The binder covers a patch of strands, loops and helical turns on a bacterial YheU family protein, where greasy side chains lie among polar and charged ones. The binder is a nanobody, numbered sequentially along its chain. All structures and outcomes here come from computation, and no affinity has been measured.

Target: MDPRDRFIEVPQTMLPADTRRALLEAFVTRQGYDTTDVGEGMAGWVAELEGQLSRGKLLIVHDIGTESTEVMTLEQWQSFGRQLADDEEEGD

Starting nanobody: DVQLQESGGGLVQAGGSLRLSCAASGSSIRSYIMGWWRQAPGKEREFVARIDIDGKIVLADSVKGRFTISIDSAENTLALQMNRLKPEDTAVYYCFAFNYEEYWGQGTQVTVSS

Co-folded model of the target and the binder:
Amino acid sequence: MDPRDRFIEVPQTMLPADTRRALLEAFVTRQGYDTTDVGEGMAGWVAELEGQLSRGKLLIVHDIGTESTEVMTLEQWQSFGRQLADDEEEGD
Amino acid sequence: DVQLQESGGGLVQAGGSLRLSCAASGSSIRSYIMGWWRQAPGKEREFVARIDIDGKIVLADSVKGRFTISIDSAENTLALQMNRLKPEDTAVYYCFAFNYEEYWGQGTQVTVSS
């Protein structure tokens, strides 16, 4: 069983715009991106990340078990899936 | 927003087939990611299948090749065709819809006897 099956990939257009922006801003902060740059700062990062969502490099995922929605990279998602599978196998 | 009502559960012998249906009301089913989850006594709720808004289907590995999920937009219903049923498929099956918020049906019992 793939433990990632409890998660839903959420299309970016499904979320209210304010909610999507808040999730992307939280991701920027969690990744430690510098938002003090001149010009658009946080808004610039959010716009770039929206492009990454459209290209499939960034995912919005919803965890049914915790009723939580998060942003992660495709690489983070793939790594997360390997970790969950390893944990599940240890129970034998 | 949306109300979900499952039907089609019951008792079936191993190797048999059963078709679950989920009627949606209050909103168009096409506005939601739709799916099925199940929960056996004493176990955590387990993903079974879903259809994303764009029609992409995801099935749990344990049911691939045996279960088929589909939407009937004209009837505003979600279906789960379950073939080659096994005793380990015994569970309460829940219809599920998602559009930022989670919506769940009451569940329908499926019991597979050996």

Initially, the nanobody's framework meets target Asp5, Arg6 and Ile64, while CDR1 and CDR2 reach Phe7, Ile8 and Met14. CDR3 spans Ile8, Val10, Met14, Leu15, Pro16, His62, Ile64 and Glu67. Each trial alters the running best nanobody, and its substitutions carry forward only if they improve on it.

## Trial 1: positions 98 and 102

What do p.Phe98Leu and p.Glu102Ser do in CDR3? Phe98 rests against target Ile8, Val10, Met14 and His62. Glu102 hydrogen-bonds to His62 and touches Ile64 and Glu67.

Prediction: The pair is expected to enhance affinity greatly and becomes the running best. The pose shifts, and Leu98 keeps Ile8, Val10 and His62. Ser102 hydrogen-bonds to His62 and Glu67, while the nanobody's Tyr100 gains a backbone hydrogen bond to target Thr69. Removing a negative charge beside Glu67 plausibly helps, though either substitution could be responsible.

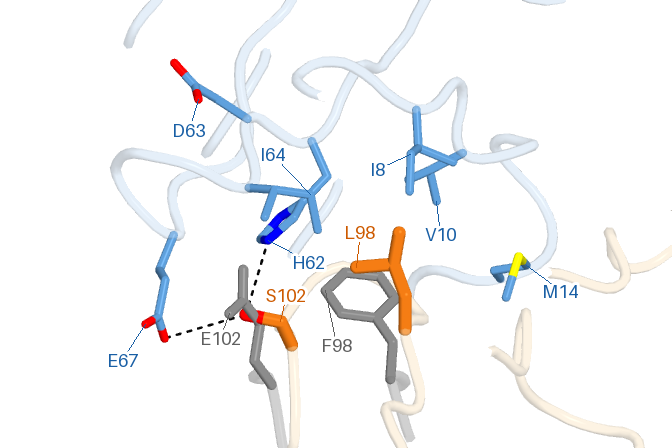
Substitutions p.Phe98Leu and p.Glu102Ser near Ile8, His62 and Glu67, with old side chains gray, new ones orange and target residues blue. Throughout, dashed lines are the polar contacts of just the one model drawn; some don't hold up in repeat predictions, and the text doesn't count them.

## Trial 2: positions 50 and 100

How does the nanobody respond to p.Arg50Val with p.Tyr100Ile? Arg50 in CDR2 leans on target Ile8, and Tyr100 covers Leu15, Pro16 and Thr19.

Prediction: Binding is predicted to weaken sharply. No reliable pose emerges, so the cause could lie with either shortened side chain.

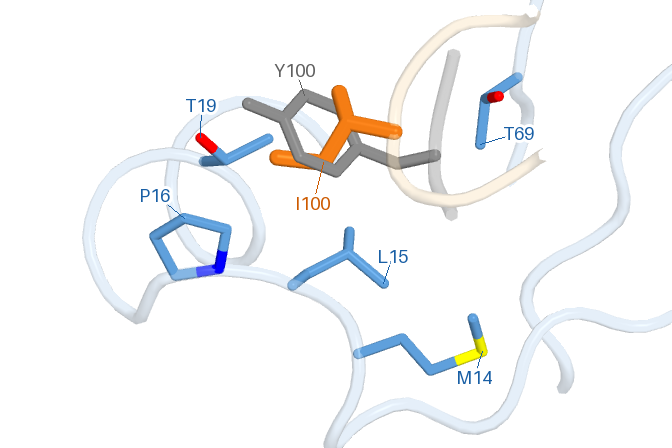
Substitution p.Tyr100Ile, overlaid on the earlier pose, near target Leu15, Pro16 and Thr19.

## Trial 3: positions 31 and 100

What about p.Ser31Tyr with p.Tyr100Gly? Ser31 in CDR1 grazes target Met14, while Tyr100 lies across Leu15, Pro16 and Thr19.

Prediction: These are expected to reduce affinity substantially. Tyr31 adds no real contact, and Gly100 keeps only the backbone bond to Thr69. Lost packing and a floppier loop are likely costs, although Tyr31 may contribute.

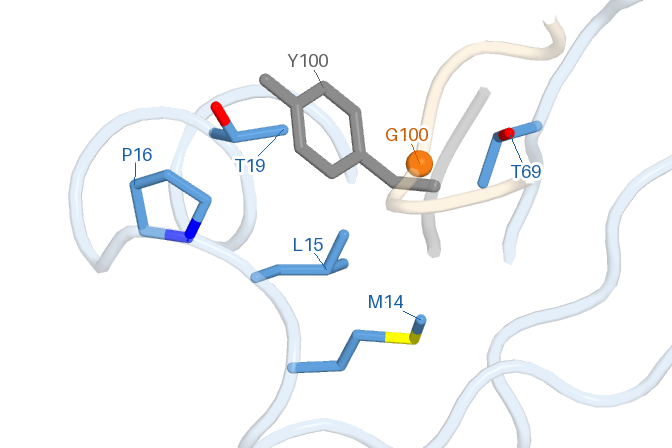
Substitution p.Tyr100Gly near target Leu15, Pro16 and Thr69.

## Trial 4: positions 53, 96 and 100

What follows from p.Ile53Pro, p.Phe96Trp and p.Tyr100Ile? Ile53 in CDR2 touches target Pro11 and Met14, Phe96 in CDR3 touches Ile8 and Ile64, and Tyr100 covers Leu15, Pro16 and Thr19.

Prediction: The trio is predicted to strengthen binding and becomes the running best. Pro53 retains Met14, and Trp96 offers the two isoleucines a broader ring. Ile100 contacts Leu15, Thr19 and Thr69, keeping the backbone bond. The nanobody's Trp104 gains a hydrogen bond to target Glu67. Credit cannot be divided, but Ile100 is tolerated here, casting suspicion on Val50 in trial 2.

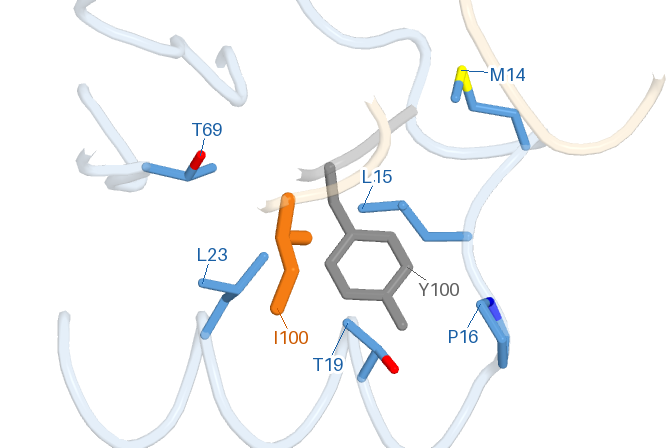
Substitution p.Tyr100Ile near target Leu15, Thr19 and Thr69.

## Trial 5: positions 33 and 96

How do p.Ile33Trp and p.Trp96Val fare? Ile33 in CDR1 sits against target Met14, and Trp96 against Ile8 and Ile64.

Prediction: A large reduction in affinity is expected, and the model cannot place the nanobody with confidence. Tryptophan may crowd position 33, or valine may leave a gap over the isoleucines.

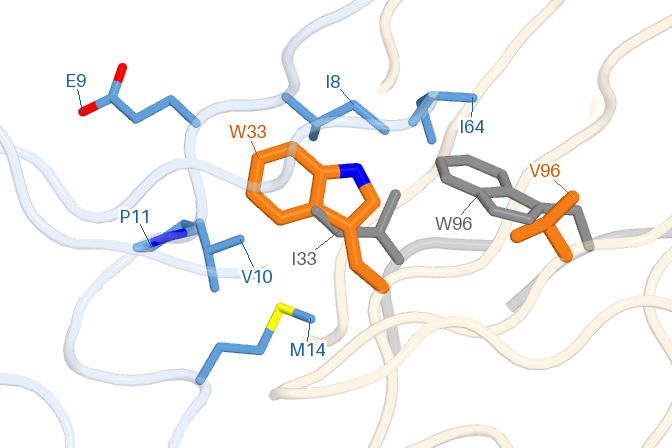
Substitutions p.Ile33Trp and p.Trp96Val near target Ile8, Met14 and Ile64.

## Trial 6: positions 98 and 99

What happens with p.Leu98Phe and p.Asn99Ser? Leu98 nestles among target Ile8, Val10 and His62, while Asn99 only brushes Val10, Met14 and Leu15.

Prediction: They are predicted to weaken binding severely, leaving no dependable pose. The restored ring may fit the shifted interface poorly, or asparagine may support the shape of CDR3.

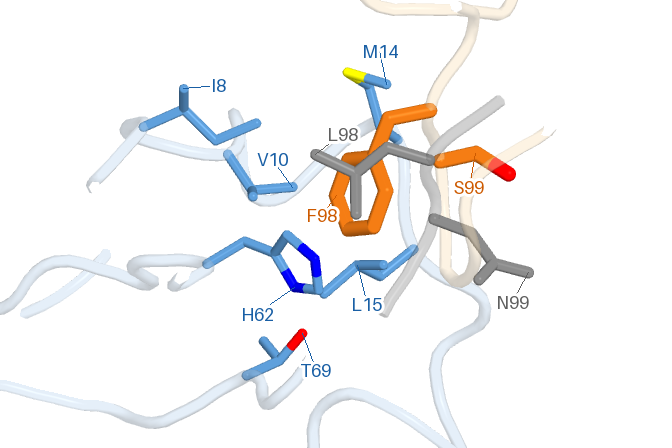
Substitutions p.Leu98Phe and p.Asn99Ser near target Val10, Leu15 and His62.

## Trial 7: positions 33 and 50

What is the effect of p.Ile33Val with p.Arg50Ile? Ile33 contacts target Met14, and Arg50 contacts Ile8.

Prediction: Expected affinity drops steeply, and the pose is uncertain. As in trial 2, a short branched residue replaces arginine, whose reach may matter. Trimming Ile33 could also hurt.

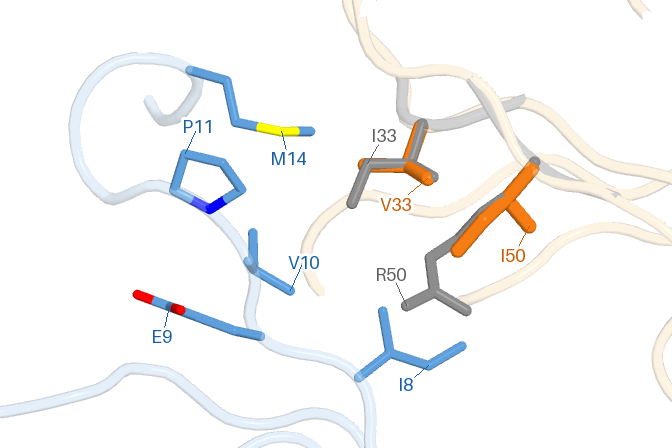
Substitutions p.Ile33Val and p.Arg50Ile, overlaid on the earlier pose, near target Ile8 and Met14.

## Trial 8: positions 53 and 99

Where do p.Pro53Gly and p.Asn99Tyr lead? Pro53 rests on target Met14, and Asn99 skims Val10, Met14 and Leu15.

Prediction: This combination is predicted to weaken binding considerably. Tyr99 reaches Leu15 and Pro16 and hydrogen-bonds to Thr19, but Gly53 holds no lasting contact and the nanobody's Trp104 loses its bond to Glu67. Those losses, or a looser CDR2, may outweigh the additions.

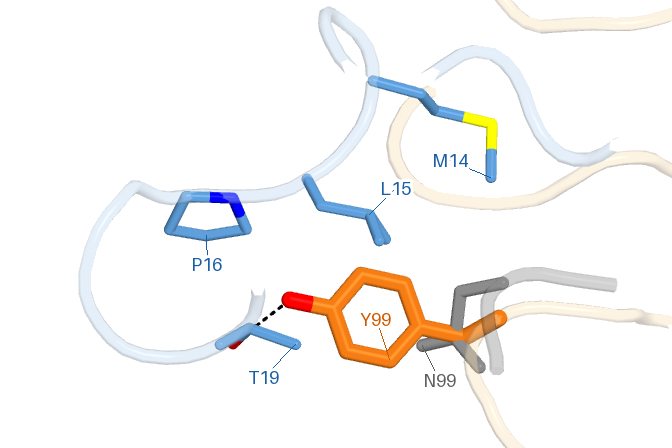
Substitution p.Asn99Tyr near target Leu15, Pro16 and Thr19.

## Trial 9: positions 32 and 99

What comes of p.Tyr32Asp and p.Asn99Asp? Tyr32 in CDR1 and Asn99 both graze target Met14, with Asn99 also near Val10 and Leu15.

Prediction: The two aspartates are expected to reduce affinity markedly. Their contacts stay faint, while the nanobody's Ile100 trades target Leu15 for Leu23. Contacts explain little here, though placing charges beside greasy residues may be costly.

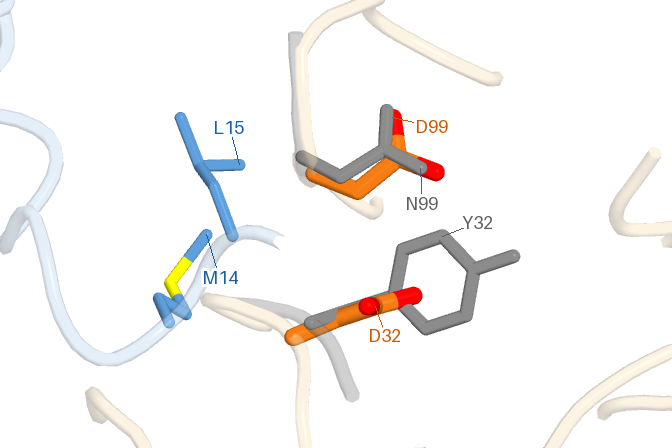
Substitutions p.Asn99Asp and p.Tyr32Asp near target Met14 and Leu15.

## Trial 10: positions 101 and 102

How do p.Glu101Ser and p.Ser102Leu affect the interface? Glu101 lightly touches target His62, to which Ser102 hydrogen-bonds.

Prediction: Much weaker binding is predicted. Ser101 makes no consistent contact, and Leu102 presses against Ile8, His62 and Ile64 without the hydrogen bond. The nanobody's Trp96 loses its packing against Ile64, and Arg50 against Ile8, suggesting that leucine displaces its neighbours.

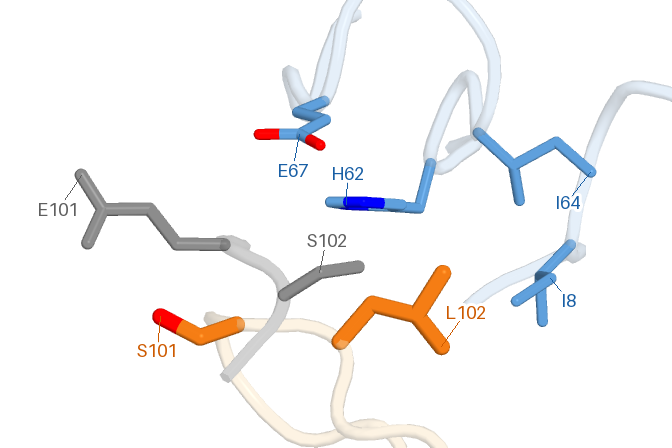
Substitutions p.Ser102Leu and p.Glu101Ser near target Ile8, His62 and Ile64.

## Trial 11: positions 32 and 96

What do p.Tyr32Leu and p.Trp96Ala bring? Tyr32 brushes target Met14, while Trp96 covers Ile8 and Ile64.

Prediction: They are expected to reduce affinity heavily. Leu32 remains marginal, and Ala96 falls out of regular contact. The nanobody's Leu98 loses Val10, and Trp104 loses its bond to Glu67. Together with trial 5, this suggests that position 96 needs bulk.

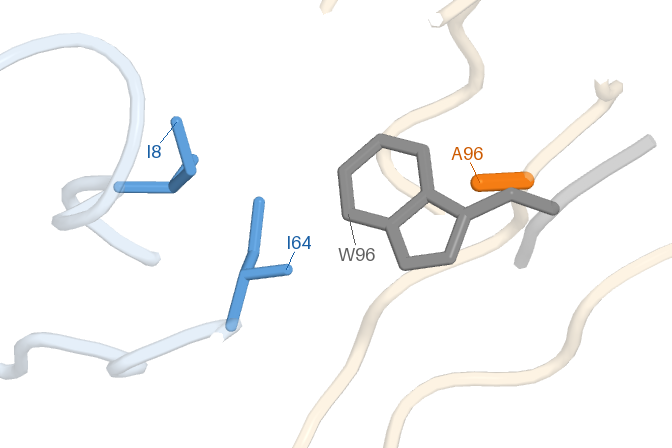
Substitution p.Trp96Ala near target Ile8 and Ile64.

## Trial 12: positions 52 and 100

What results from p.Asp52Tyr with p.Ile100Thr? Asp52 in CDR2 grazes target Pro11. Ile100 contacts Leu15, Thr19 and Thr69, its backbone bonding to the last.

Prediction: The pair is predicted to strengthen binding and becomes the running best. Tyr52 settles against Pro11, and aromatic rings often pack well on proline. Thr100 gives up Thr19 but keeps the rest, so a small branched side chain seems sufficient. Either change could supply the gain.

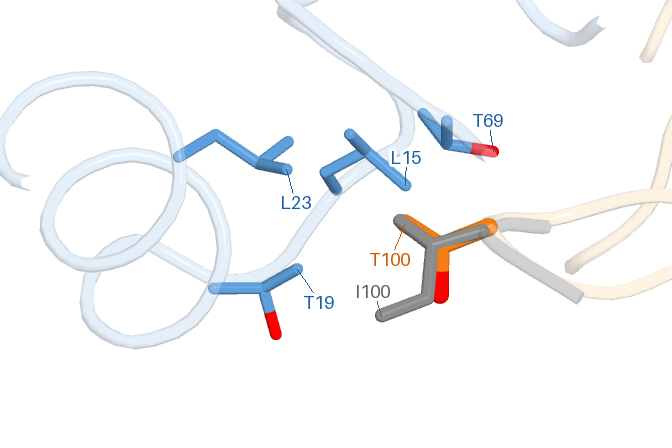
Substitution p.Ile100Thr near target Leu15, Thr19 and Thr69.

## Trial 13: positions 50, 53 and 98

How do p.Arg50Val, p.Pro53Leu and p.Leu98Met work together? Arg50 meets target Ile8, Pro53 meets Met14, and Leu98 meets Ile8, Val10 and His62.

Prediction: A major loss of affinity is expected, with no trustworthy pose. Replacing Arg50 again accompanies this result, though the other two substitutions may share the blame.

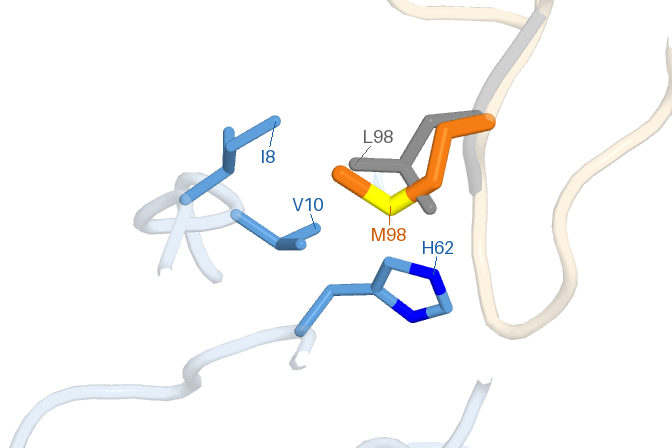
Substitution p.Leu98Met, overlaid on the earlier pose, near target Ile8, Val10 and His62.

## Trial 14: positions 52 and 53

What do p.Tyr52Leu and p.Pro53Lys do in CDR2? Tyr52 lies against target Pro11, and Pro53 against Met14.

Prediction: They are predicted to weaken binding greatly. Leu52 has no stable contact, Lys53 merely skims Thr13 and Met14, and the nanobody's Trp104 loses its bond to Glu67. Flexible, charged lysine may be a poor partner for methionine.

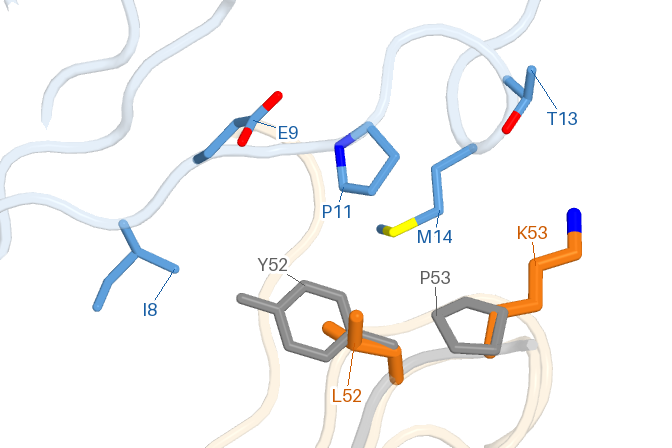
Substitutions p.Tyr52Leu and p.Pro53Lys near target Pro11, Thr13 and Met14.

## Trial 15: positions 31, 98 and 100

What happens with p.Ser31Tyr, p.Leu98Phe and p.Thr100Gly? Ser31 grazes target Met14, Leu98 contacts Ile8, Val10 and His62, and Thr100 contacts Leu15 and Thr69.

Prediction: The set is expected to reduce affinity sharply. Tyr31 stays peripheral and Phe98 keeps leucine's partners, but Gly100 loses the Thr69 bond and scarcely reaches Leu15. The nanobody's Ser102 also loses its bond to His62. CDR3 probably sits less securely, though no single cause is isolated.

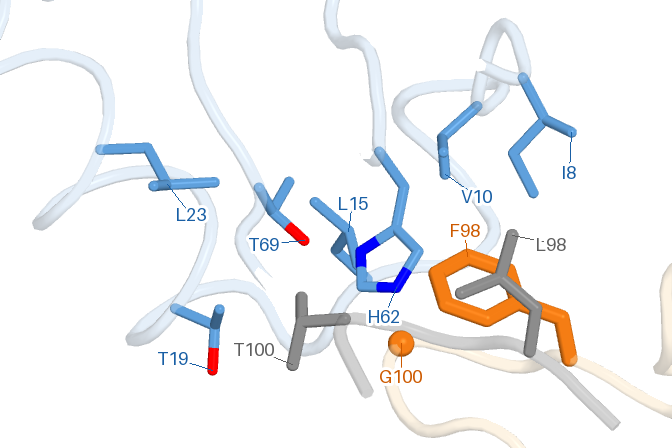
Substitutions p.Leu98Phe and p.Thr100Gly near target Leu15, His62 and Thr69.

## Trial 16: positions 31 and 52

What about p.Ser31Thr with p.Tyr52Leu? Ser31 brushes target Met14, and Tyr52 rests on Pro11.

Prediction: Predicted binding is essentially unchanged, so the running best stands. Thr31 remains marginal, and Leu52 takes over the Pro11 contact. A ring therefore seems optional at 52, which points toward Lys53 as the problem in trial 14.

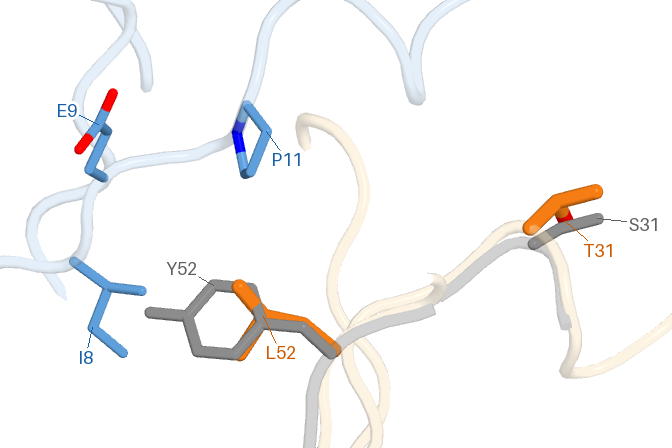
Substitutions p.Tyr52Leu and p.Ser31Thr, with target Ile8, Glu9 and Pro11.

## Trial 17: positions 52 and 99

How do p.Tyr52Lys and p.Asn99Leu fare? Tyr52 contacts target Pro11, while Asn99 skims Val10, Met14 and Leu15.

Prediction: The pair is predicted to weaken binding substantially. Lys52 keeps Pro11 and adds a salt bridge to Glu9 and a hydrogen bond to its backbone. Leu99 packs against Met14 and Leu15. The nanobody's Trp104 loses its bond to Glu67, but the contacts otherwise leave the decline unexplained.

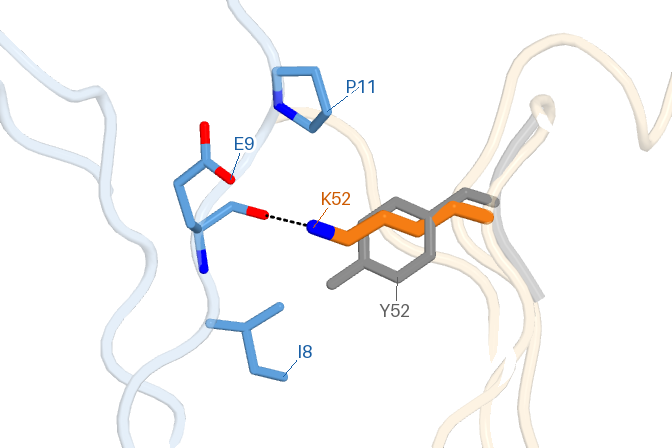
Substitution p.Tyr52Lys near target Glu9 and Pro11.

## What the target wants

The best design overall comes from trial 12, with a confidently modelled interface and much stronger predicted binding than the start. It carries p.Asp52Tyr, p.Ile53Pro, p.Phe96Trp, p.Phe98Leu, p.Tyr100Thr and p.Glu102Ser.

Final nanobody: DVQLQESGGGLVQAGGSLRLSCAASGSSIRSYIMGWWRQAPGKEREFVARIYPDGKIVLADSVKGRFTISIDSAENTLALQMNRLKPEDTAVYYCWALNTESYWGQGTQVTVSS

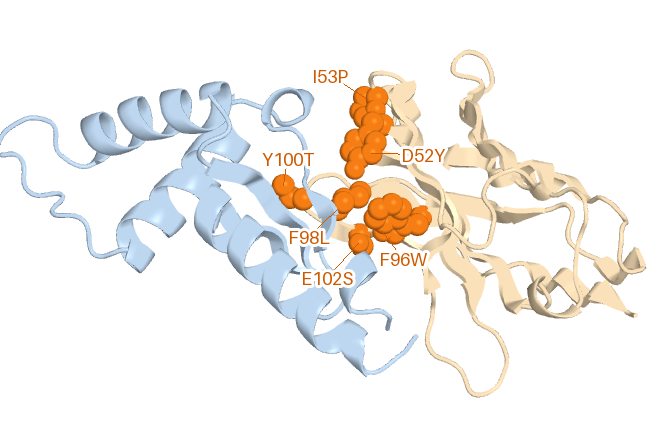
The whole final complex, with the target pale blue, the nanobody pale orange and side chains that differ from the start as orange spheres.

Substitutions always came in groups, so individual preferences are inferred. The predictions favor hydrophobic cover for target Ile8, Val10 and Ile64, from a large aromatic at nanobody position 96 and leucine at 98. They favor a small, neutral hydrogen-bonding residue at 102, facing His62 near Glu67. Position 100 suits threonine or isoleucine, touching Leu15 while its backbone bonds to Thr69.

In CDR1 and CDR2, the predictions favor Ile33 and Pro53 against target Met14, Arg50 against Ile8, and tyrosine or leucine at 52 against Pro11. The framework contributes Trp37, Glu44 and Phe47 around target Met1 and Asp5, and Trp104 at Ile64 and Glu67.

They argue against small residues at 96, glycine at 53 or 100, and acidic or bulky residues at 102. Arg50 and Asn99 are best retained, since every variant replacing either is predicted to bind far more weakly, even those in which position 99 gains contacts.